Reshaping a nanobody against molybdopterin synthase

The starting design was a 115-residue nanobody that sat against the large subunit of molybdopterin synthase from Clostridiales Family XVII Incertae Sedis, using all three CDR loops and part of its framework. Every structure and binding outcome here was computed, and none came from an experiment.

Target sequence: MKRYALVREPIRVEACLEDIQDPACGGQALFLGTVRNEFEGRPTRGLFYDAYPALAEKELARIGAELEAEFGVRNWVLVHRVGELAVGEVSVVVAVSAPHREAAFAACRAGIDRIKARVPIWKKELWADGGARWHDEPPAR

Starting nanobody: QLQLVESGGGLVQAGGSMRLSCAASRNIEYVLMGWHRQAPGKQRELVAKIYSTVIEYADSVKGRFTISRDNTKNTVYLQMNSLKVEDTAVYYCAAFRPLSSIIYWGQGTQVTVSS

This is the structural model for those sequences.
């Protein structure tokens, strides 16, 4: 299966793994991005993700097509969660399957790197002691 | 690493115009580009930012400033019209990759508006 989505509910990681099952594929790779408990040394209670949805979906689809063309993956799933996430929740899944493991690892790594570099999803840090800061703003002086 | 070089700053009289340029060392097609400024004794503040067709301005500059980009030159511009003494600041070009925590800053260019 070849699928991309922005979702507001928790990502169903097992469904993403089911979607990449293929008898012709002996290599599978999965990346999970999870919300950490700190940022720049300051404790965090969570993250808020916002997006330009139409642009984000176009970029996810383009990245998926690149993974096919460049690495020969047969299946790919690119899912990013938006809205408020607590520490430990899964924010992004990259799942791929390919005939052999080297292509699967390479495509999975490229998939997440390109998502983080190109997809118009912004994150806001939610501090443990209250307050918030968008990551596209300079740090406080 | 992405490198940013600002140019176009200087001294201008109130009511005048100025154009700032920011040359980027790499492709900026999928990069959130922006201009920030820091006036003496104040915190650095957003002036304008651009991503794809989406543009945002600070309220204090709406209608007077225009951000634009030329992807063939990897360059972002800030056209500043109807300048006020309050616009006096060091202007910084900034680049922010979506979902990355990394902000790239230029060295800054001084804009001084005299009355």
């Amino acid at each position: 299966m070849k699928r991309y989505a922005l979702v507001r509910e928790p990502i169903r990681v097992e469904a993403c793994l089911e979607d990449i099952q293929d008898p012709a594929c002996g290599g599978q790779a999965l990346f999970l991005g999870t919300v950490r408990n700190e940022f720049e040394g300051r404790p965090t209670r969570g993250l808020f993700y916002d997006a330009y949805p139409a642009l984000a979906e176009k970029e996810l689809a383009r990245i998926g097509a690149e993974l096919e063309a460049e690495f020969g993956v047969r299946n790919w799933v690119l899912v990013h969660r938006v809205g408020e996430l607590a520490v430990g929740e899964v924010s992004v899944v990259v799942a791929v399957s390919a005939p052999h493991r080297e292509a699967a690892f390479a495509a999975c790594r490229a998939g997440i790197d390109r998502i983080k570099a190109r997809v118009p999803i912004w994150k806001k840090e939610l501090w443990a002691d209250g307050g918030a800061r968008w990551h596209d703003e300079p740090p406080a002086r | 690493q992405l490198q940013l070089v600002e140019s176009g700053g200087g001294l201008v009289q109130a009511g005048g115009s100025m154009r700032l340029s920011c040359a980027a060392s790499r492709n900026i097609e999928y990069v959130l580009m922006g201009w920030h400024r820091q006036a003496p004794g104040k915190q650095r503040e957003l002036v304008a930012k651009i991503y794809s067709t989406v543009i945002e301005y600070a309220d204090s500059v709406k209608g007077r400033f225009t951000i634009s980009r030329d992807n063939t030159k990897n360059t972002v511009y800030l056209q500043m019209n109807s300048l006020k003494v309050e616009d006096t600041a060091v202007y910084y070009c900034a680049a922010f990759r979506p979902l990355s925590s990394i902000i790239y800053w230029g060295q800054g260019t001084q804009v001084t508006v005299s009355s």

Residues are numbered sequentially along each chain, not by an antibody scheme. In CDR1, Y30 lay against target E59 and R118 and hydrogen-bonded to R62, while L32 touched target W122 and D136. In CDR2, K49 formed a salt bridge with target D136, and Y51 rested on target Y52, P120 and W122. CDR3 placed F96 against target H135 and D136 and tucked L99 into a pocket lined by target Y49, H80, I115, K116 and I121. Each round modified the best design so far, called the baseline.

Round 1. Following F96Q and I102Y, the nanobody was predicted to bind much more strongly. Where F96 had leaned on target H135 and D136, Q96 lay against target W122, hydrogen-bonded to it through its own backbone, and also bonded to the backbone of target K123. Y102 made no steady contact. The pose shifted, bringing binder P98 onto target A117 and R118 and taking binder Y30 off target E59 and R62. The new hydrogen bonds plausibly helped, though neither substitution was tested alone. Both were kept.

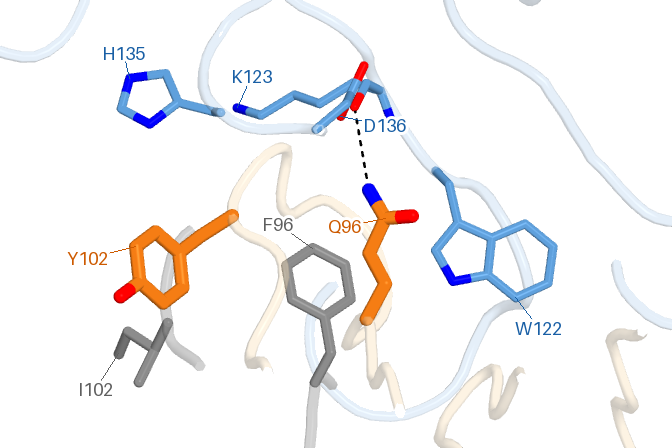
F96Q and I102Y, with old side chains in gray, new ones in orange, and target W122, K123, H135 and D136 in blue. Here and below, any dashes link polar atoms that lie close in one sampled model; only those that persist from model to model count as bonds in the text.

Round 2. M33V, E56D and Y102I made predicted binding worse. Position 33 still had no steady contact, D56 kept the hydrogen bond to target Y52, and I102 picked up target F39. Binder Q96 lost its backbone hydrogen bond to target W122, which may have outweighed the added packing. The baseline stayed.

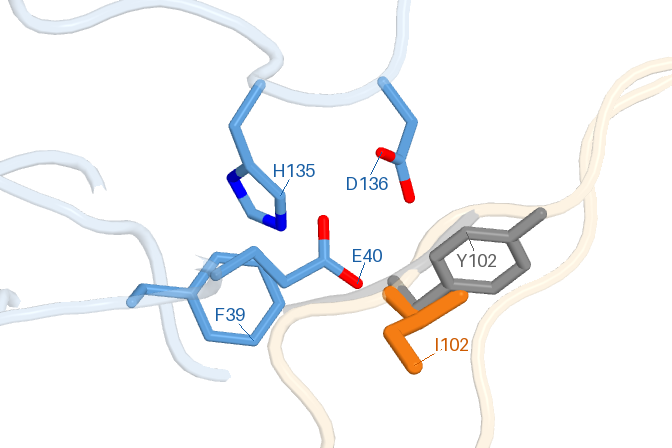
Y102I with target F39, E40, H135 and D136.

Round 3. Y30W, L32V and S101D were strongly unfavorable for predicted binding and were dropped. The variant had no reliable pose. In the baseline, Y30 had touched target R118, L32 had touched target W122, and S101 had hydrogen-bonded to target E125. An aspartate beside that glutamate could have been repelled.

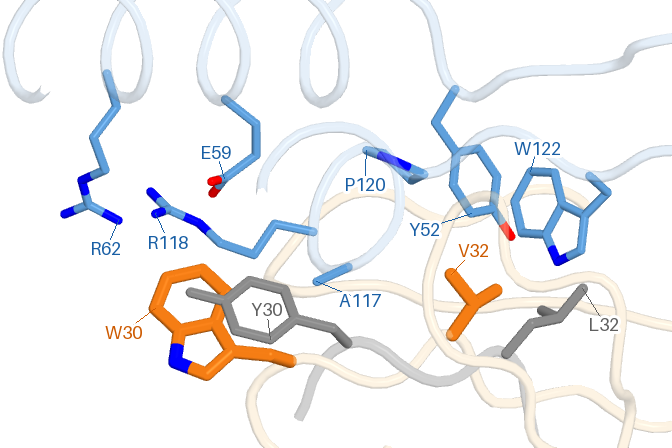
Y30W and L32V with target E59, R62, R118 and W122.

Round 4. With S52D and R97P, the nanobody was predicted to bind more strongly. Before and after, position 52 only grazed target L55 and position 97 only grazed target W122, so the contacts did not explain the gain. Proline restricts the backbone and may have steadied CDR3. Both substitutions entered the baseline.

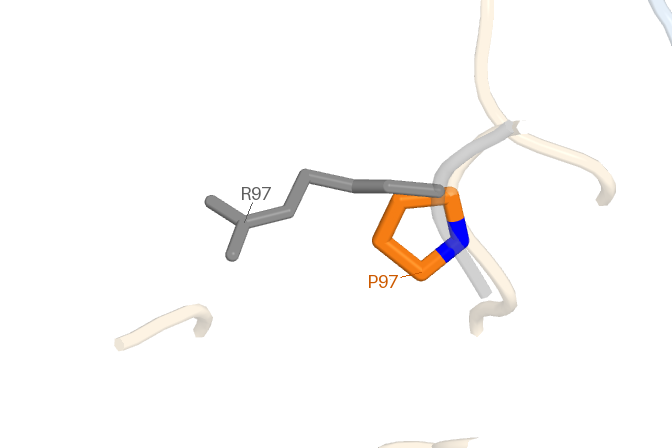
R97P, with no target residue close enough to be drawn.

Round 5. Y30W and I103W made modelled binding much worse and were discarded. W30 still lay on target R118. W103 traded the isoleucine's contact with target W134 for packing on target H135 and D136 and a hydrogen bond to the H135 backbone. Those new contacts gave no clear reason for the loss, though the bulky rings may have been hard to accommodate.

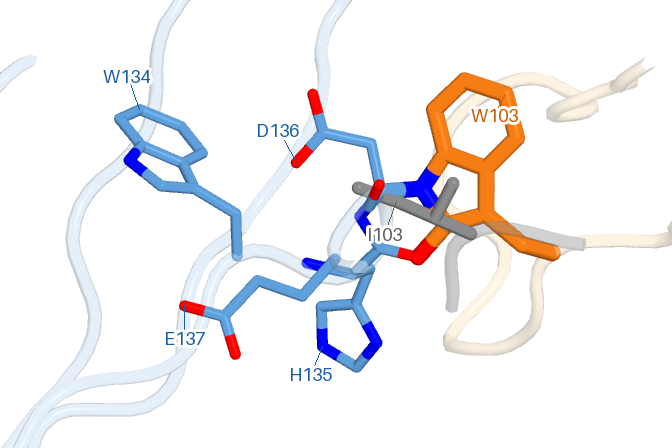
I103W with target W134, H135, D136 and E137.

Round 6. L32Y and Y51H were strongly unfavorable for computed binding, and neither was kept. No dependable pose emerged. Both original residues had rested on target W122, with Y51 also covering target Y52, L55 and P120. Enlarging one and making the other smaller and more polar probably spoiled the fit to this hydrophobic patch.

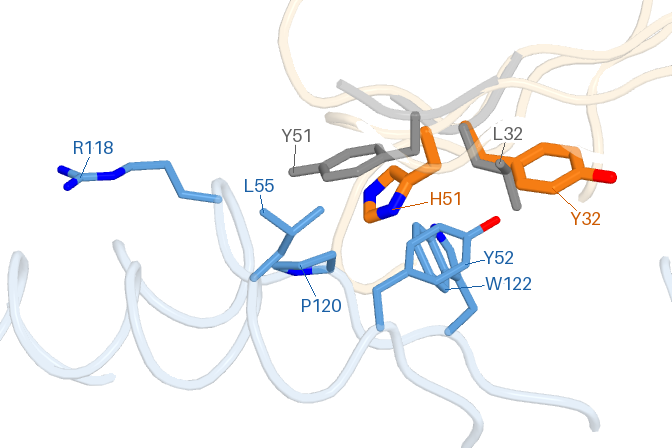
Y51H and L32Y laid onto the earlier design's pose, with target Y52, L55, P120 and W122.

Round 7. Following Q96F, P97R and Y102I, the nanobody was expected to bind much more weakly. These reversions to the starting residues left it without a convincing placement. In the baseline, which stood, Q96 held target W122, while Y102 had settled against target F39, E40 and P139. Its hydrogen bond to E40 was one that an isoleucine side chain could not supply.

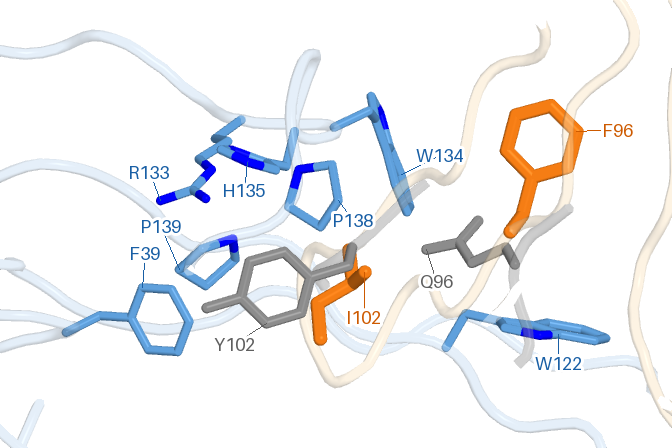
Q96F and Y102I laid onto the earlier design's pose, with target F39, W122, H135 and P139.

Round 8. P98Y and Y102Q made predicted binding much worse and were rejected. The pose became uncertain. P98 had fitted against target A117 and R118, where tyrosine may have been too large, and glutamine at 102 removed the ring that had lain on target F39.

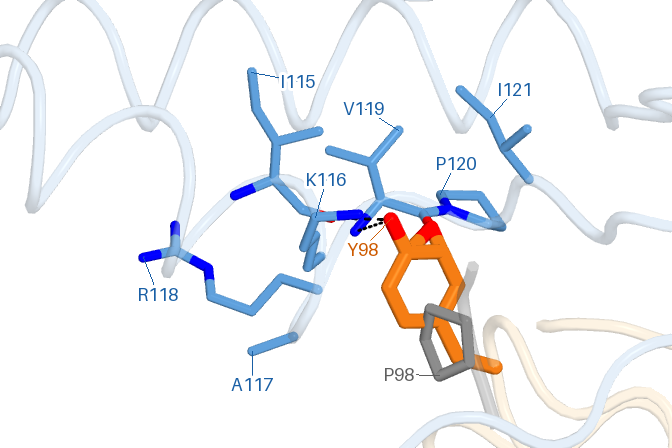
P98Y with the target stretch from I115 to I121.

Round 9. Y51F and T53D were unfavorable for modelled binding, so the baseline held. F51 kept the tyrosine's packing on target Y52, L55, P120 and W122, and position 53 had no steady contact either way. The contacts left it open whether the missing hydroxyl or the added charge was responsible.

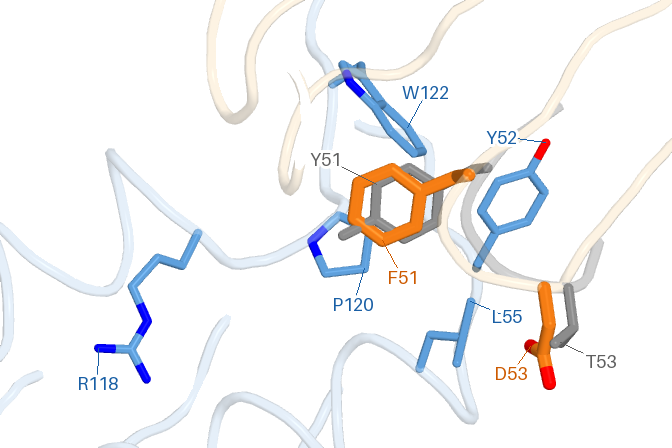
Y51F and T53D with target Y52, L55, R118, P120 and W122.

Round 10. With L32Y, P98M and I103Y, predicted binding became much weaker. The original residues had touched target W122, the A117 and R118 pair, and W134, respectively. The variant could not be placed reliably, perhaps because larger side chains crowded those sites, and it was set aside.

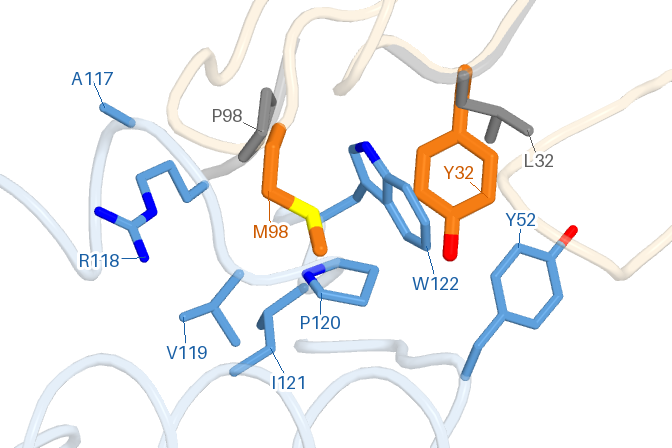
P98M and L32Y laid onto the earlier design's pose, with target A117, R118 and W122.

Round 11. L99F, Y102K and Y104K made predicted binding better. F99 kept the leucine's pocket contacts and backbone hydrogen bond with target I121, and reached target I115, which the leucine no longer touched. K102 stayed on target F39, met target H135, and replaced the hydrogen bond to target E40 with a salt bridge. Position 104 made no steady contact. A fuller pocket, the charge pairing or both may have helped. All three substitutions were carried forward.

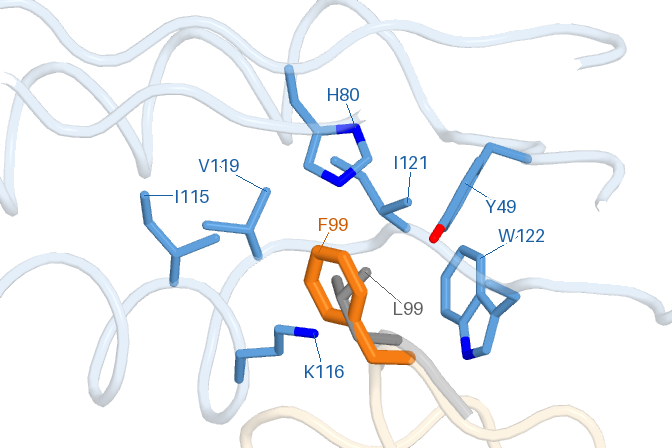
L99F with target Y49, H80, I115, K116 and I121.

Round 12. Y30D, Y51W and P98E were strongly unfavorable for predicted binding and were dropped. Y30 and P98 had both touched target R118, yet the variant with acids there found no trustworthy pose. That arginine may have served mainly as a packing surface. Tryptophan also replaced binder Y51, which had hydrogen-bonded to the same arginine's backbone.

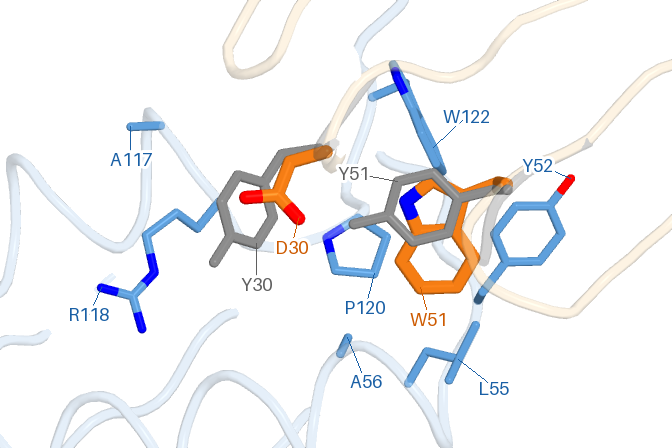
Y51W and Y30D laid onto the earlier design's pose, with target Y52, L55, R118 and W122.

Round 13. Following Y30N, F99V and S100W, the nanobody was predicted to bind much more weakly. Its placement was unresolved, and the baseline remained. Valine was probably too short for the pocket, asparagine removed a ring from target R118, and tryptophan added bulk where serine had only brushed target W122 and K123.

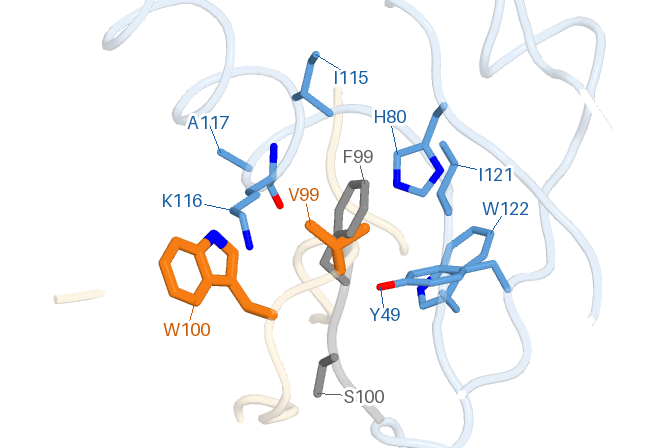
F99V and S100W with target Y49, H80, I115, I121 and W122.

Round 14. F99L and K102I made computed binding worse and were not kept. L99 stayed in the pocket but lost target I115. I102 retained target F39 but gave up target H135 and the salt bridge to E40. This supported the reading of round 11 without separating the two positions.

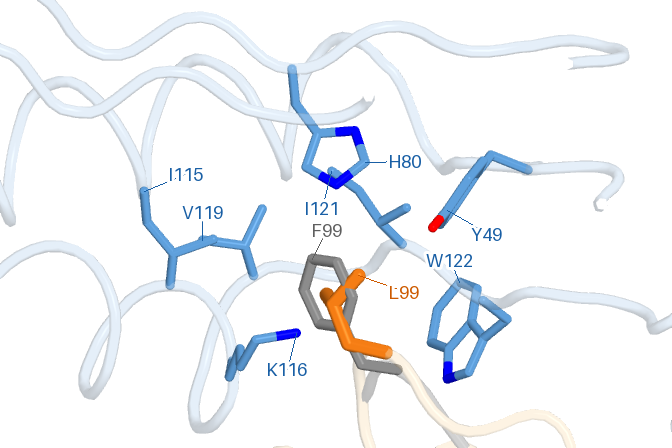
F99L with target Y49, H80, I115, K116 and I121.

Round 15. P97A and P98M were strongly unfavorable for modelled binding. A97 lost the backbone hydrogen bond that P97 had by then formed to target W122. M98 spread onto target V119, P120 and W122, while binder Y51 lost both target W122 and its bond to the R118 backbone. Methionine may have intruded on the tyrosine, or the loop may have loosened. Both prolines stayed.

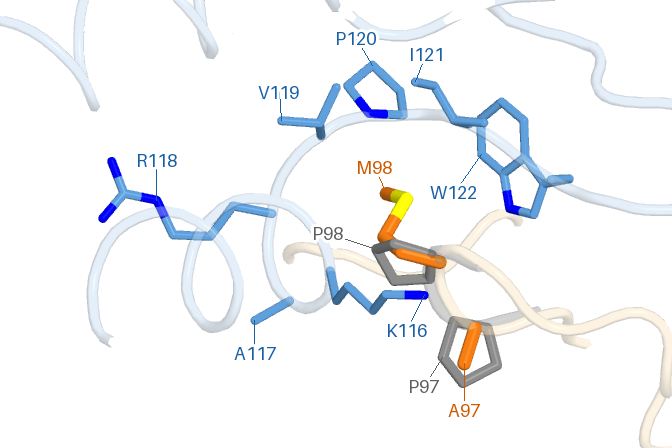
P98M and P97A with target A117, R118, V119, P120 and W122.

Round 16. With F99R and S101N, predicted binding became much weaker. R99 hydrogen-bonded to target H80 but lost the packing on target Y49, I115 and I121 and put a positive charge near target K116, a likely penalty. N101 kept the serine's hydrogen bond to target E125 but lost its backbone pairing with target H135. Neither was adopted.

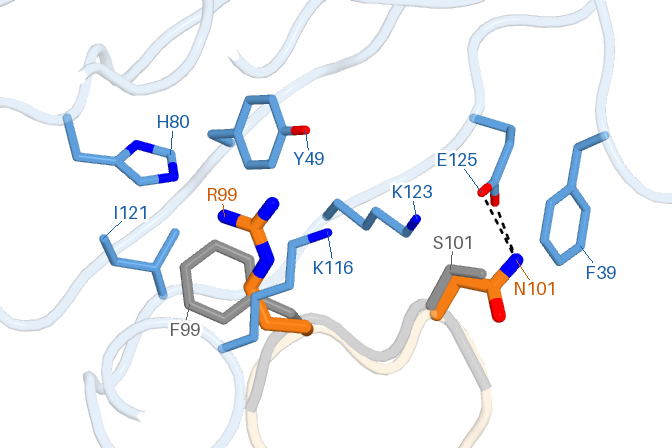
F99R and S101N with target Y49, H80, K116, I121 and E125.

Round 17. F99S and S101N made predicted binding much worse, leaving the baseline unchanged. S99 hydrogen-bonded to the backbones of target K116 and I121 but left most of the pocket empty, suggesting that polar bonds could not replace hydrophobic packing. However, N101 again lost target H135 and could have contributed to both this loss and the previous one.

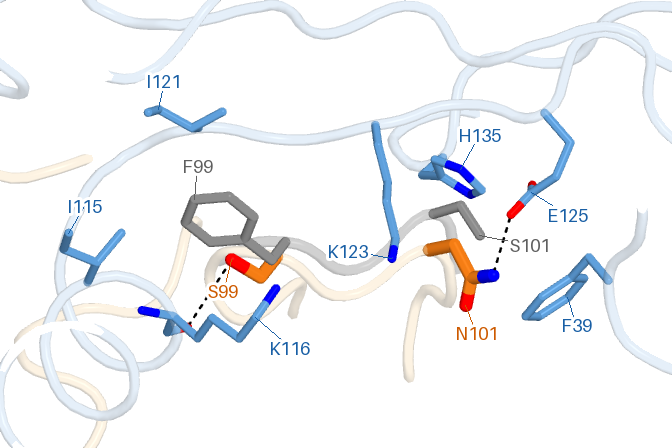
F99S and S101N with target I115, K116, I121, E125 and H135.

Round 18. V54I, P97A and F99L were strongly unfavorable for computed binding and were discarded. I54 added target L55 to its contact with target Y52, but A97 lost the hydrogen bond to target W122 and L99 lost target I115. Binder W105 left target P138, and binder Y51 lost its bond to the target R118 backbone. That bond had also vanished in round 15, hinting that P97 helped position residues beyond its own loop.

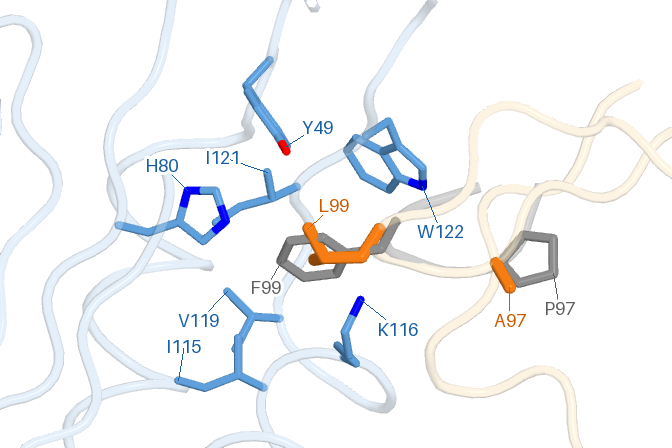
F99L and P97A with target Y49, H80, I115, I121 and W122.

The best design came from round 11. It carried S52D, F96Q, R97P, L99F, I102K and Y104K, had a confidently modelled interface, and was predicted to bind far better than the start.

Final nanobody: QLQLVESGGGLVQAGGSMRLSCAASRNIEYVLMGWHRQAPGKQRELVAKIYDTVIEYADSVKGRFTISRDNTKNTVYLQMNSLKVEDTAVYYCAAQPPFSSKIKWGQGTQVTVSS

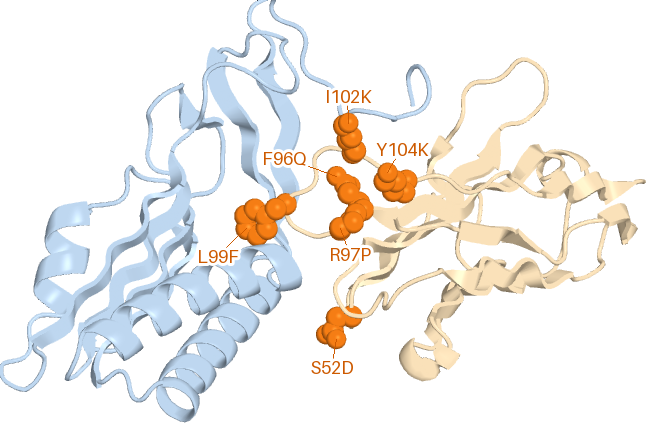
The whole final complex, with the target in pale blue, the binder in pale orange, and side chains that differ from the start as orange spheres.

Against this target, the predictions favored an interface built around CDR3. They preferred a large hydrophobic residue at binder position 99, with phenylalanine reaching target I115, preceded by Q96, P97 and P98 to lay the loop along target A117, R118 and W122. They also favored a small polar S101 beside target E125, a positive K102 beside target E40, and backbone pairing from binder S101 and I103 to target H135. Outside CDR3, they favored keeping Y51 and L32 on the hydrophobic patch around target W122 and Y30 on target R118, while framework W105 covered target D136 to P138.

The predictions disfavored variants with small or charged residues at binder position 99, replacements for either proline or for Y51, aromatic bulk at 32 or 103, or acids at 30, 98 or 101. Because every round combined substitutions, these preferences for individual positions remained inferences.